The target is a DUF2513 domain-containing protein from Eubacteriales.

Target sequence: MKLNPDYVRDILLYIEETLDYSTETVTPQHNELWYGKILDEERFKEHNKQQLLYALEILLKENFIECATPPVFNNGNIRNAIIVGLTYSGHDLLDNVRNNTVWNAVKQKAKKIGGISLNTLAKSAGMVTTALMSDPNAIQNLLKGVDNIKGIL

Starting minibinder sequence: VTIEELEEAMEKALKTGSREDYEEAKRVRDELKRQFEAAGYDKDSDEYIEQYMAIGLAEYRLRKLKRALSQ

Predicted complex (target, then binder):
Amino acid sequence: MKLNPDYVRDILLYIEETLDYSTETVTPQHNELWYGKILDEERFKEHNKQQLLYALEILLKENFIECATPPVFNNGNIRNAIIVGLTYSGHDLLDNVRNNTVWNAVKQKAKKIGGISLNTLAKSAGMVTTALMSDPNAIQNLLKGVDNIKGIL
Amino acid sequence: VTIEELEEAMEKALKTGSREDYEEAKRVRDELKRQFEAAGYDKDSDEYIEQYMAIGLAEYRLRKLKRALSQ
Repeated sequence: MKLNPDYVRDILLYIEETLDYSTETVTPQHNELWYGKILDEERFKEHNKQQLLYALEILLKENFIECATPPVFNNGNIRNAIIVGLTYSGHDLLDNVRNNTVWNAVKQKAKKIGGISLNTLAKSAGMVTTALMSDPNAIQNLLKGVDNIKGIL
Repeated sequence: VTIEELEEAMEKALKTGSREDYEEAKRVRDELKRQFEAAGYDKDSDEYIEQYMAIGLAEYRLRKLKRALSQ
């Protein structure tokens, strides 16, 4: 099954929005999310459940999502997880792809290569963000050749 | 000790934030963990996963509560 980048971004946004930024609170309802809740959320009802679960499993396995206890997998499939936030890697990825200019550039490149891994998506988003901050035309220059974008990934 | 007893003790400790309730929730978690380790559940069984997750969640909550009590 191919990783759907839009589902990756949608999951990261949902986790950020749903879980309060805890500084000193001990109120668990604001800081804990059972992974199965994501599959049943109204905002995801039009999403393909198998692709959504696959994106969630990859995010968990690659340490983009913080959990209360290590998530449980059987035969590569998630059995249970309690989500408490995003890791540093998860926050970094989300902050880059929150920008639609960065996001569209990364997605356009991923479509042209026929797919992308999560770690390559994260590297690409970071590189595109850095380039955009230094030059307003940086996205256009990165997109001029497939080889230039591929080299950044 | 049961998962329900742990959940009750943990909910009370989180609601009150008192050291007394923290220590009771910790005692219940410790006893359930001891029972879990002695029971020898198959790691792929539903029973293992249920106990493992309940204990792990309690450990997370106790760490957060302990930090708040140290302030």

All structures and binding outcomes described here are predictions, with no experimental measurements behind them.

## Mutant 1: L57I/K64F

L57I/K64F is predicted to weaken binding relative to the starting design, which serves as the baseline. Both substitutions lie in the binder's third helix. I57 still packs against target E32, as the leucine does. K64 only grazes target T25, V26 and N31, and the phenylalanine replacing it finds no steady partner.

The binder also shifts on the target. The salt bridge to target R79 passes from binder D46 to D44, binder I49 leaves target V72 and R79 for W34, and binder Y52 picks up target N80. The loss may reflect this rearrangement more than any local contact.

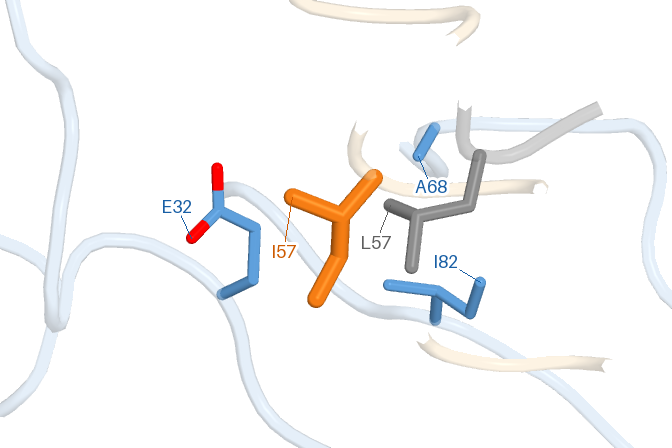
L57I beside target E32, A68 and I82, with the old side chain in gray, the new one in orange and target residues in blue. Only one of the repeated predictions is pictured each time, with dashes for its possible hydrogen bonds; the discussion ignores those that don't recur across predictions.

## Mutant 2: Y60M/R61N

Y60M/R61N gives a large predicted loss. In the baseline, these neighbors on helix 3 cover one patch: Y60 lies against target E32, A68 and V84, while R61 rests on target P28 and E32 and forms a salt bridge with the latter. Methionine lacks the flat ring, and asparagine has neither the reach nor the charge of arginine. The mutant cannot be placed reliably on the target, so any explanation rests on what is removed.

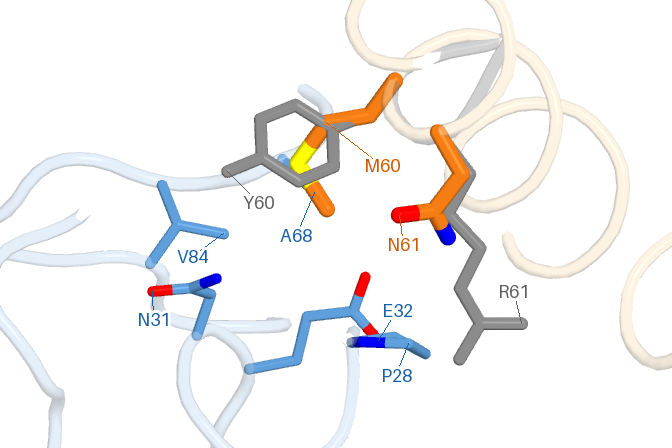
Y60M/R61N overlaid on the baseline pose, with target P28, N31, E32, A68 and V84.

## Mutant 3: L14F/Y60L

L14F/Y60L ranks far worse than the baseline. Binder L14 reaches from helix 1 to target V26, and phenylalanine adds bulk there. Leucine keeps binder position 60 hydrophobic but gives up the broad aromatic face that spans target E32, A68 and V84. No dependable binding mode emerges, and either substitution could be responsible.

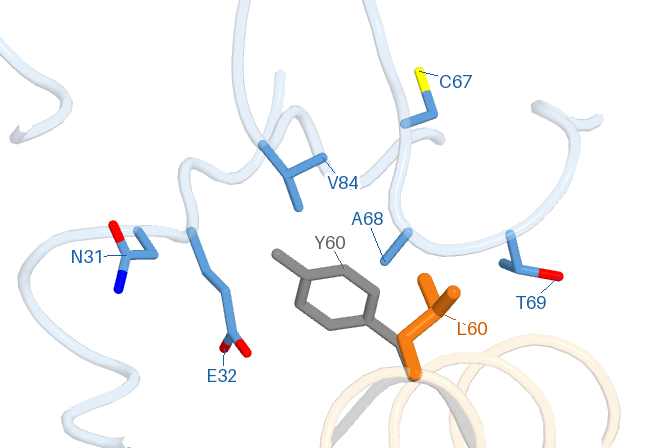
Y60L laid onto the baseline pose, near target E32, A68 and V84.

## Mutant 4: L14P/I49V

The pair L14P/I49V is computed to be strongly unfavorable. Binder I49, early in helix 3, sits against target V72 and R79, and valine shortens it by a single carbon. Proline at binder position 14 is more drastic, since it removes the leucine that meets target V26 and cannot donate a helical backbone hydrogen bond. A disturbed helix 1 is a plausible cause, though the modelled complex is too uncertain to show it.

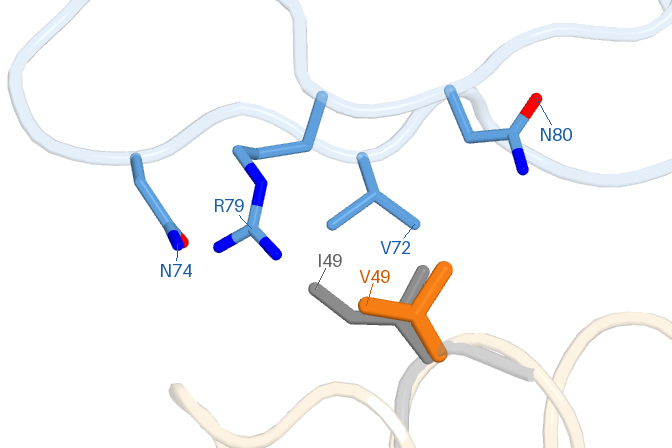
I49V superimposed on the baseline pose, with target V72, N74, R79 and N80.

## Mutant 5: L14F/D44K

With L14F/D44K, predicted binding is essentially unchanged. Binder position 14 trades its contact with target V26 for one with P28. In a binder loop, D44 only brushes target N74 and R79, whereas K44 makes a backbone hydrogen bond to R79. Elsewhere, binder M53 loses touch with target I82, so gains and losses may cancel.

The baseline is kept, but the result is informative. Because L14F is tolerated here, Y60L becomes the likelier cause of the loss in mutant 3.

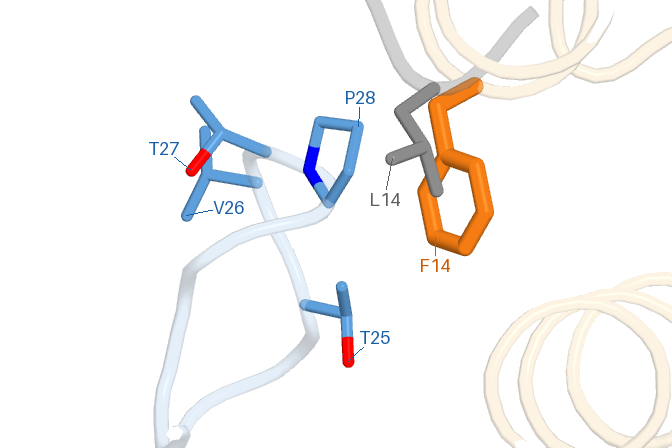
L14F next to target T25, V26, T27 and P28.

## Mutant 6: M53Q/Y60W

M53Q/Y60W is predicted to weaken binding greatly. Binder M53, in helix 3, nestles among target T69, N80, A81 and I82. Glutamine is similar in length, but its polar amide is costly to bury without hydrogen-bond partners. Tryptophan keeps binder position 60 aromatic yet may be too large for the surface at target A68 and V84. Without a trustworthy pose, both explanations remain tentative.

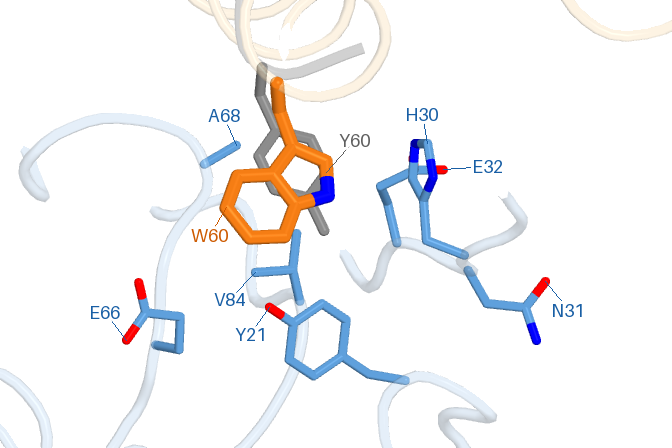
Y60W with nearby target residues, including N31, E32, A68 and V84.

## Mutant 7: R61T/R63L

R61T/R63L brings a steep predicted loss. The two helix 3 arginines have unequal roles in the baseline: R61 pairs with the carboxylate of target E32, while R63 only skims target A68. Short, neutral threonine cannot reproduce that salt bridge, which makes R61T the stronger suspect. The mutant's placement is unresolved, however, and removing two positive charges could also matter.

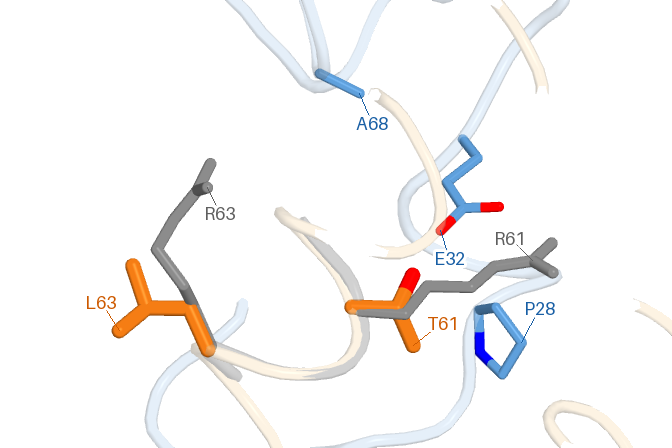
R61T/R63L overlaid on the baseline pose, with target P28, E32 and A68.

## Mutant 8: I55L/R61Y

I55L/R61Y ranks well below the baseline, a large predicted loss. Binder I55 belongs to helix 3 but makes no lasting contact with the target, and leucine is a conservative replacement. Tyrosine at binder position 61 could in principle stack on target P28, but it offers no positive charge to target E32. No convincing complex forms in the model, suggesting that a ring does not make up for the ion pair.

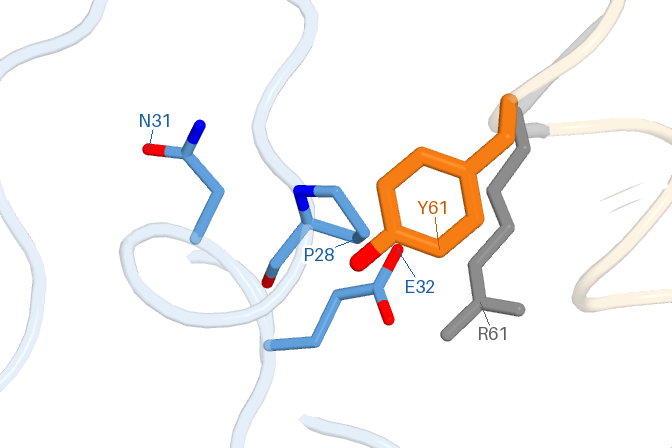
R61Y placed on the baseline pose, beside target P28, N31 and E32.

## Mutant 9: L57N/Y60V

L57N/Y60V is computed to be highly unfavorable. Binder L57 and Y60 sit about one helical turn apart, and both lean on target E32. Asparagine makes the first position polar, while valine shrinks the second and probably falls short of target A68 and V84. Both new residues are also relatively poor helix formers. The docking is uncertain, so lost packing and a less stable helix are both possible.

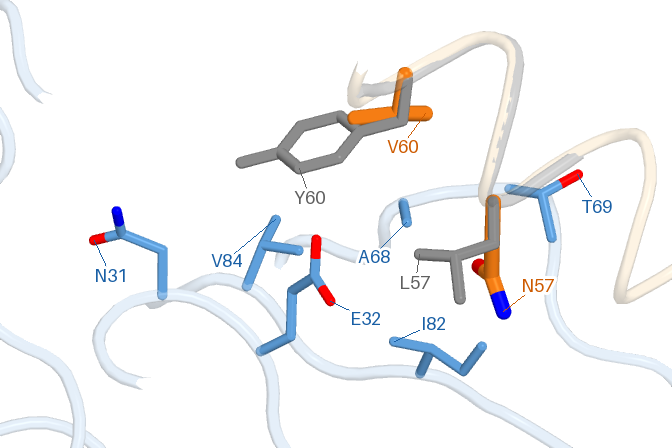
L57N/Y60V on the baseline pose, near target E32, A68, I82 and V84.

## Mutant 10: L14F/R61Q

For L14F/R61Q, the predicted loss is again large. Glutamine preserves much of the length and some of the hydrogen bonding of binder R61, but not the charge that complements target E32. The mutant has no well-defined position on the target. Since L14F appears in the neutral mutant 5, losing the arginine is the more probable cause.

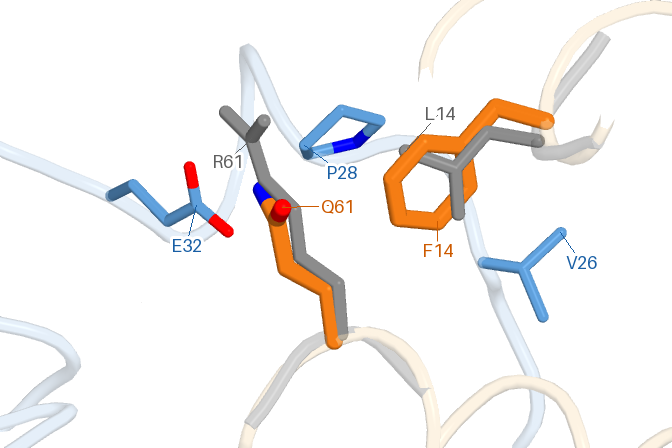
L14F/R61Q superimposed on the baseline pose, with target V26, P28 and E32.

## Mutant 11: L57M/R61W

L57M/R61W is predicted to weaken binding sharply. Methionine is a fairly mild replacement for binder L57 beside target E32. Tryptophan, by contrast, puts a rigid, neutral ring system where flexible binder R61 lies along target P28 and pairs with E32. The model yields no reliable new contacts, but extra hydrophobic area seems a poor trade next to this acidic residue.

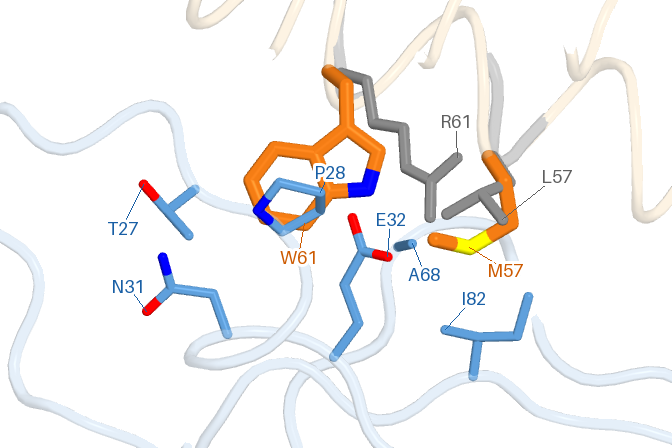
L57M/R61W laid onto the baseline pose, near target P28, N31, E32 and I82.

## Mutant 12: M53N/R63H

The combination M53N/R63H ranks much worse. Asparagine is shorter and more polar than binder M53, so it would probably underfill the site formed by target T69, N80, A81 and I82. Binder R63 has only a glancing contact with target A68 to lose. That imbalance points toward M53N, although the bound arrangement is unclear and neither substitution is tested alone.

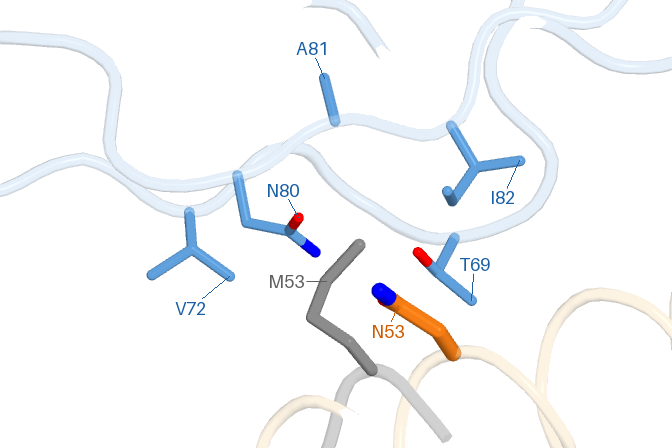
M53N with target T69, V72, N80, A81 and I82.

## Mutant 13: Y60F/R61H

Y60F/R61H is computed to be very unfavorable. Phenylalanine keeps the ring of binder Y60 and removes only its hydroxyl. Histidine is shorter than binder R61 and mostly uncharged at neutral pH, so it is unlikely to maintain the salt bridge to target E32. The lack of a credible pose matches the other R61 replacements, and leaves open whether the tyrosine hydroxyl matters.

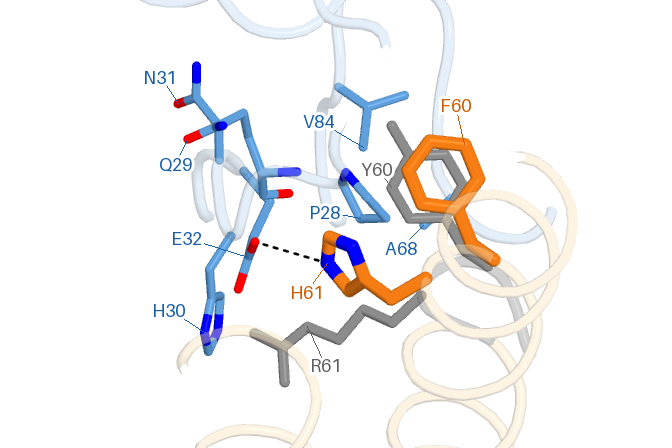
Y60F/R61H near target P28, N31, E32, A68 and V84.

## Mutant 14: I49Y/K64Q

I49Y/K64Q produces a major predicted loss. Tyrosine introduces a long aromatic side chain where compact binder I49 fits against target V72 and R79. Glutamine removes the charge of binder K64, which lightly touches target T25, V26 and N31. Crowding at position 49 is a reasonable guess, but the complex is poorly defined, and the earlier mutant lacking K64 also ranks worse.

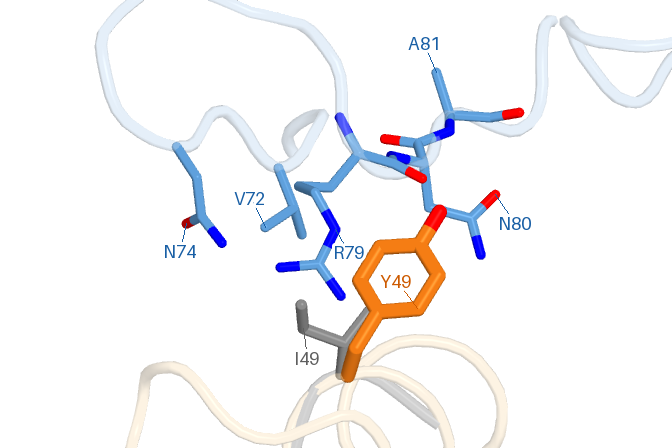
I49Y overlaid on the baseline pose, with target V72, N74, R79, N80 and A81.

## Mutant 15: M53L/K64L

M53L/K64L ranks far worse than the baseline. Leucine keeps binder position 53 nonpolar, but it is branched and shorter than methionine, and may not reach as well between target T69, N80, A81 and I82. At binder position 64, leucine replaces a charge at the rim of the interface with a greasy side chain. The mutant finds no settled pose, and either change may contribute.

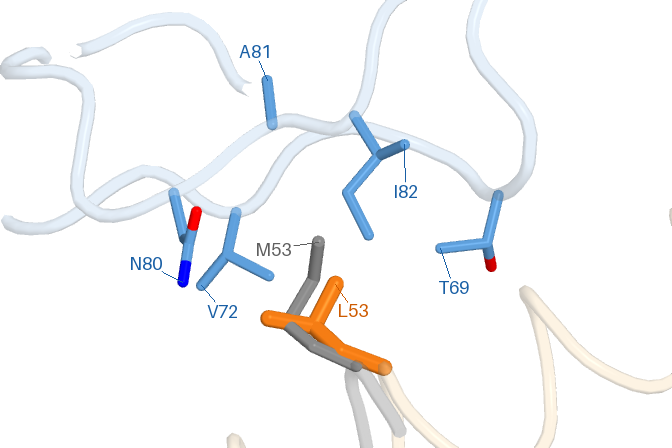
M53L beside target T69, V72, N80, A81 and I82.

## Mutant 16: M53L/Y60N

M53L/Y60N is predicted to weaken binding severely. Leucine again replaces the binder methionine that meets target T69, N80, A81 and I82, while a small amide replaces the binder ring over target A68 and V84. Reducing the reach of both side chains plausibly leaves helix 3 with too little packing, though no reliable complex is available to confirm this. The starting design remains the baseline.

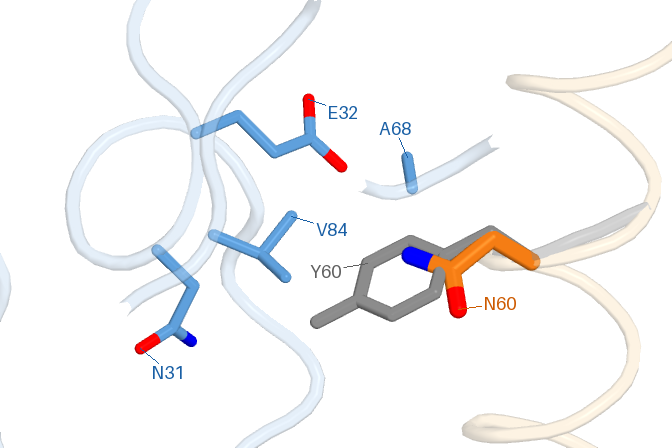
Y60N placed on the baseline pose, with target N31, E32, A68 and V84.

## Mutant 17: I49V/A68V

I49V/A68V is computed to be favorable and becomes the new baseline. Despite its smaller size, binder V49 retains the contacts with target V72 and R79. Near the end of helix 3, the binder's own A68 has no steady partner, whereas V68 lightly touches target T23 and V26. Binder D44 also gains a backbone hydrogen bond to target R79.

These small adjustments may seat the helix better at both ends, but neither substitution can be credited alone. The tolerance of I49V here supports proline as the main problem in mutant 4.

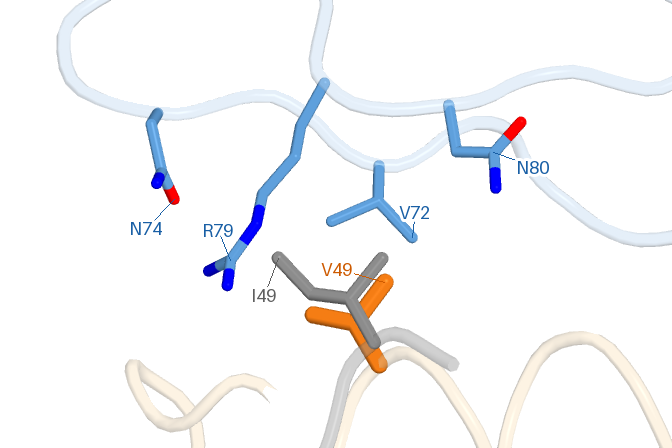
I49V with target V72, N74, R79 and N80.

## Mutant 18: M53F/I55V

Added to the I49V/A68V baseline, M53F/I55V is predicted to strengthen binding and is carried forward. In that baseline, binder M53 contacts target T69, N80 and A81. F53 keeps these partners and extends to target P71, V72 and I82. Binder position 55 has no steady target contact as either isoleucine or valine.

A broad, rigid ring probably fills this site more completely, which would also fit the losses in mutants carrying polar glutamine or asparagine, or the shorter leucine. The contacts point to M53F, although its effect is not isolated from I55V.

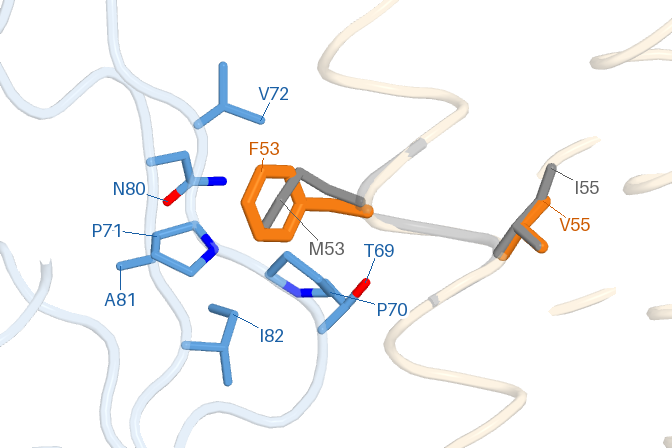
M53F/I55V with target T69, P70, P71, V72, N80, A81 and I82.

## What the predictions favor

The best design carries I49V/M53F/I55V/A68V. It ranks far better than the starting design, and its interface is predicted with confidence.

Final sequence: VTIEELEEAMEKALKTGSREDYEEAKRVRDELKRQFEAAGYDKDSDEYVEQYFAVGLAEYRLRKLKRVLSQ

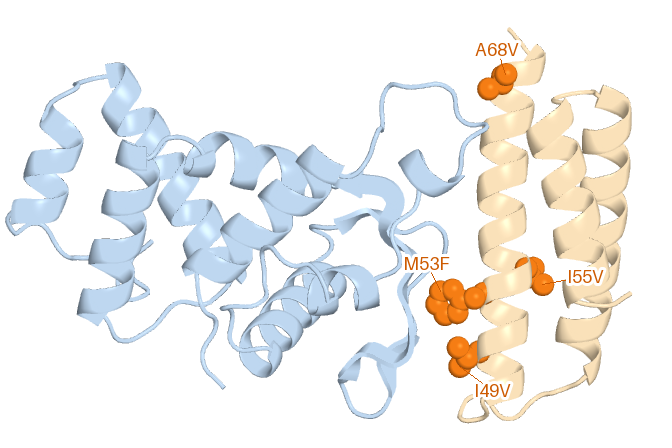
The final complex, with the target in pale blue, the binder in pale orange and the I49V/M53F/I55V/A68V side chains as orange spheres.

The predictions favor a binder that presents a row of large side chains along helix 3. Phenylalanine at binder position 53 suits the site lined by target T69, P71, V72, N80, A81 and I82. Beside it, binder Y52 packs against target P70 and V72 and hydrogen-bonds to the P70 backbone, though it is never varied. Binder Y60 covers target A68 and V84, and binder R61 supplies the length and positive charge to lie on target P28 and pair with E32. Every mutant replacing Y60 or R61 shows a large predicted loss, always with a second substitution present.

Around this core, compact nonpolar residues fit well: binder V49 against target R79, binder V68 against target T25, and binder L14 against target V26 and P28. Target R79 is further held by a salt bridge from binder D46 and a backbone hydrogen bond from binder D44.

On the binder, the predictions argue against a neutral residue at position 61, replacing the tyrosine at 60, and polar or shorter side chains at 53. More tentatively, they discourage proline in helix 1, a bulky ring at 49 and removal of the lysine at 64.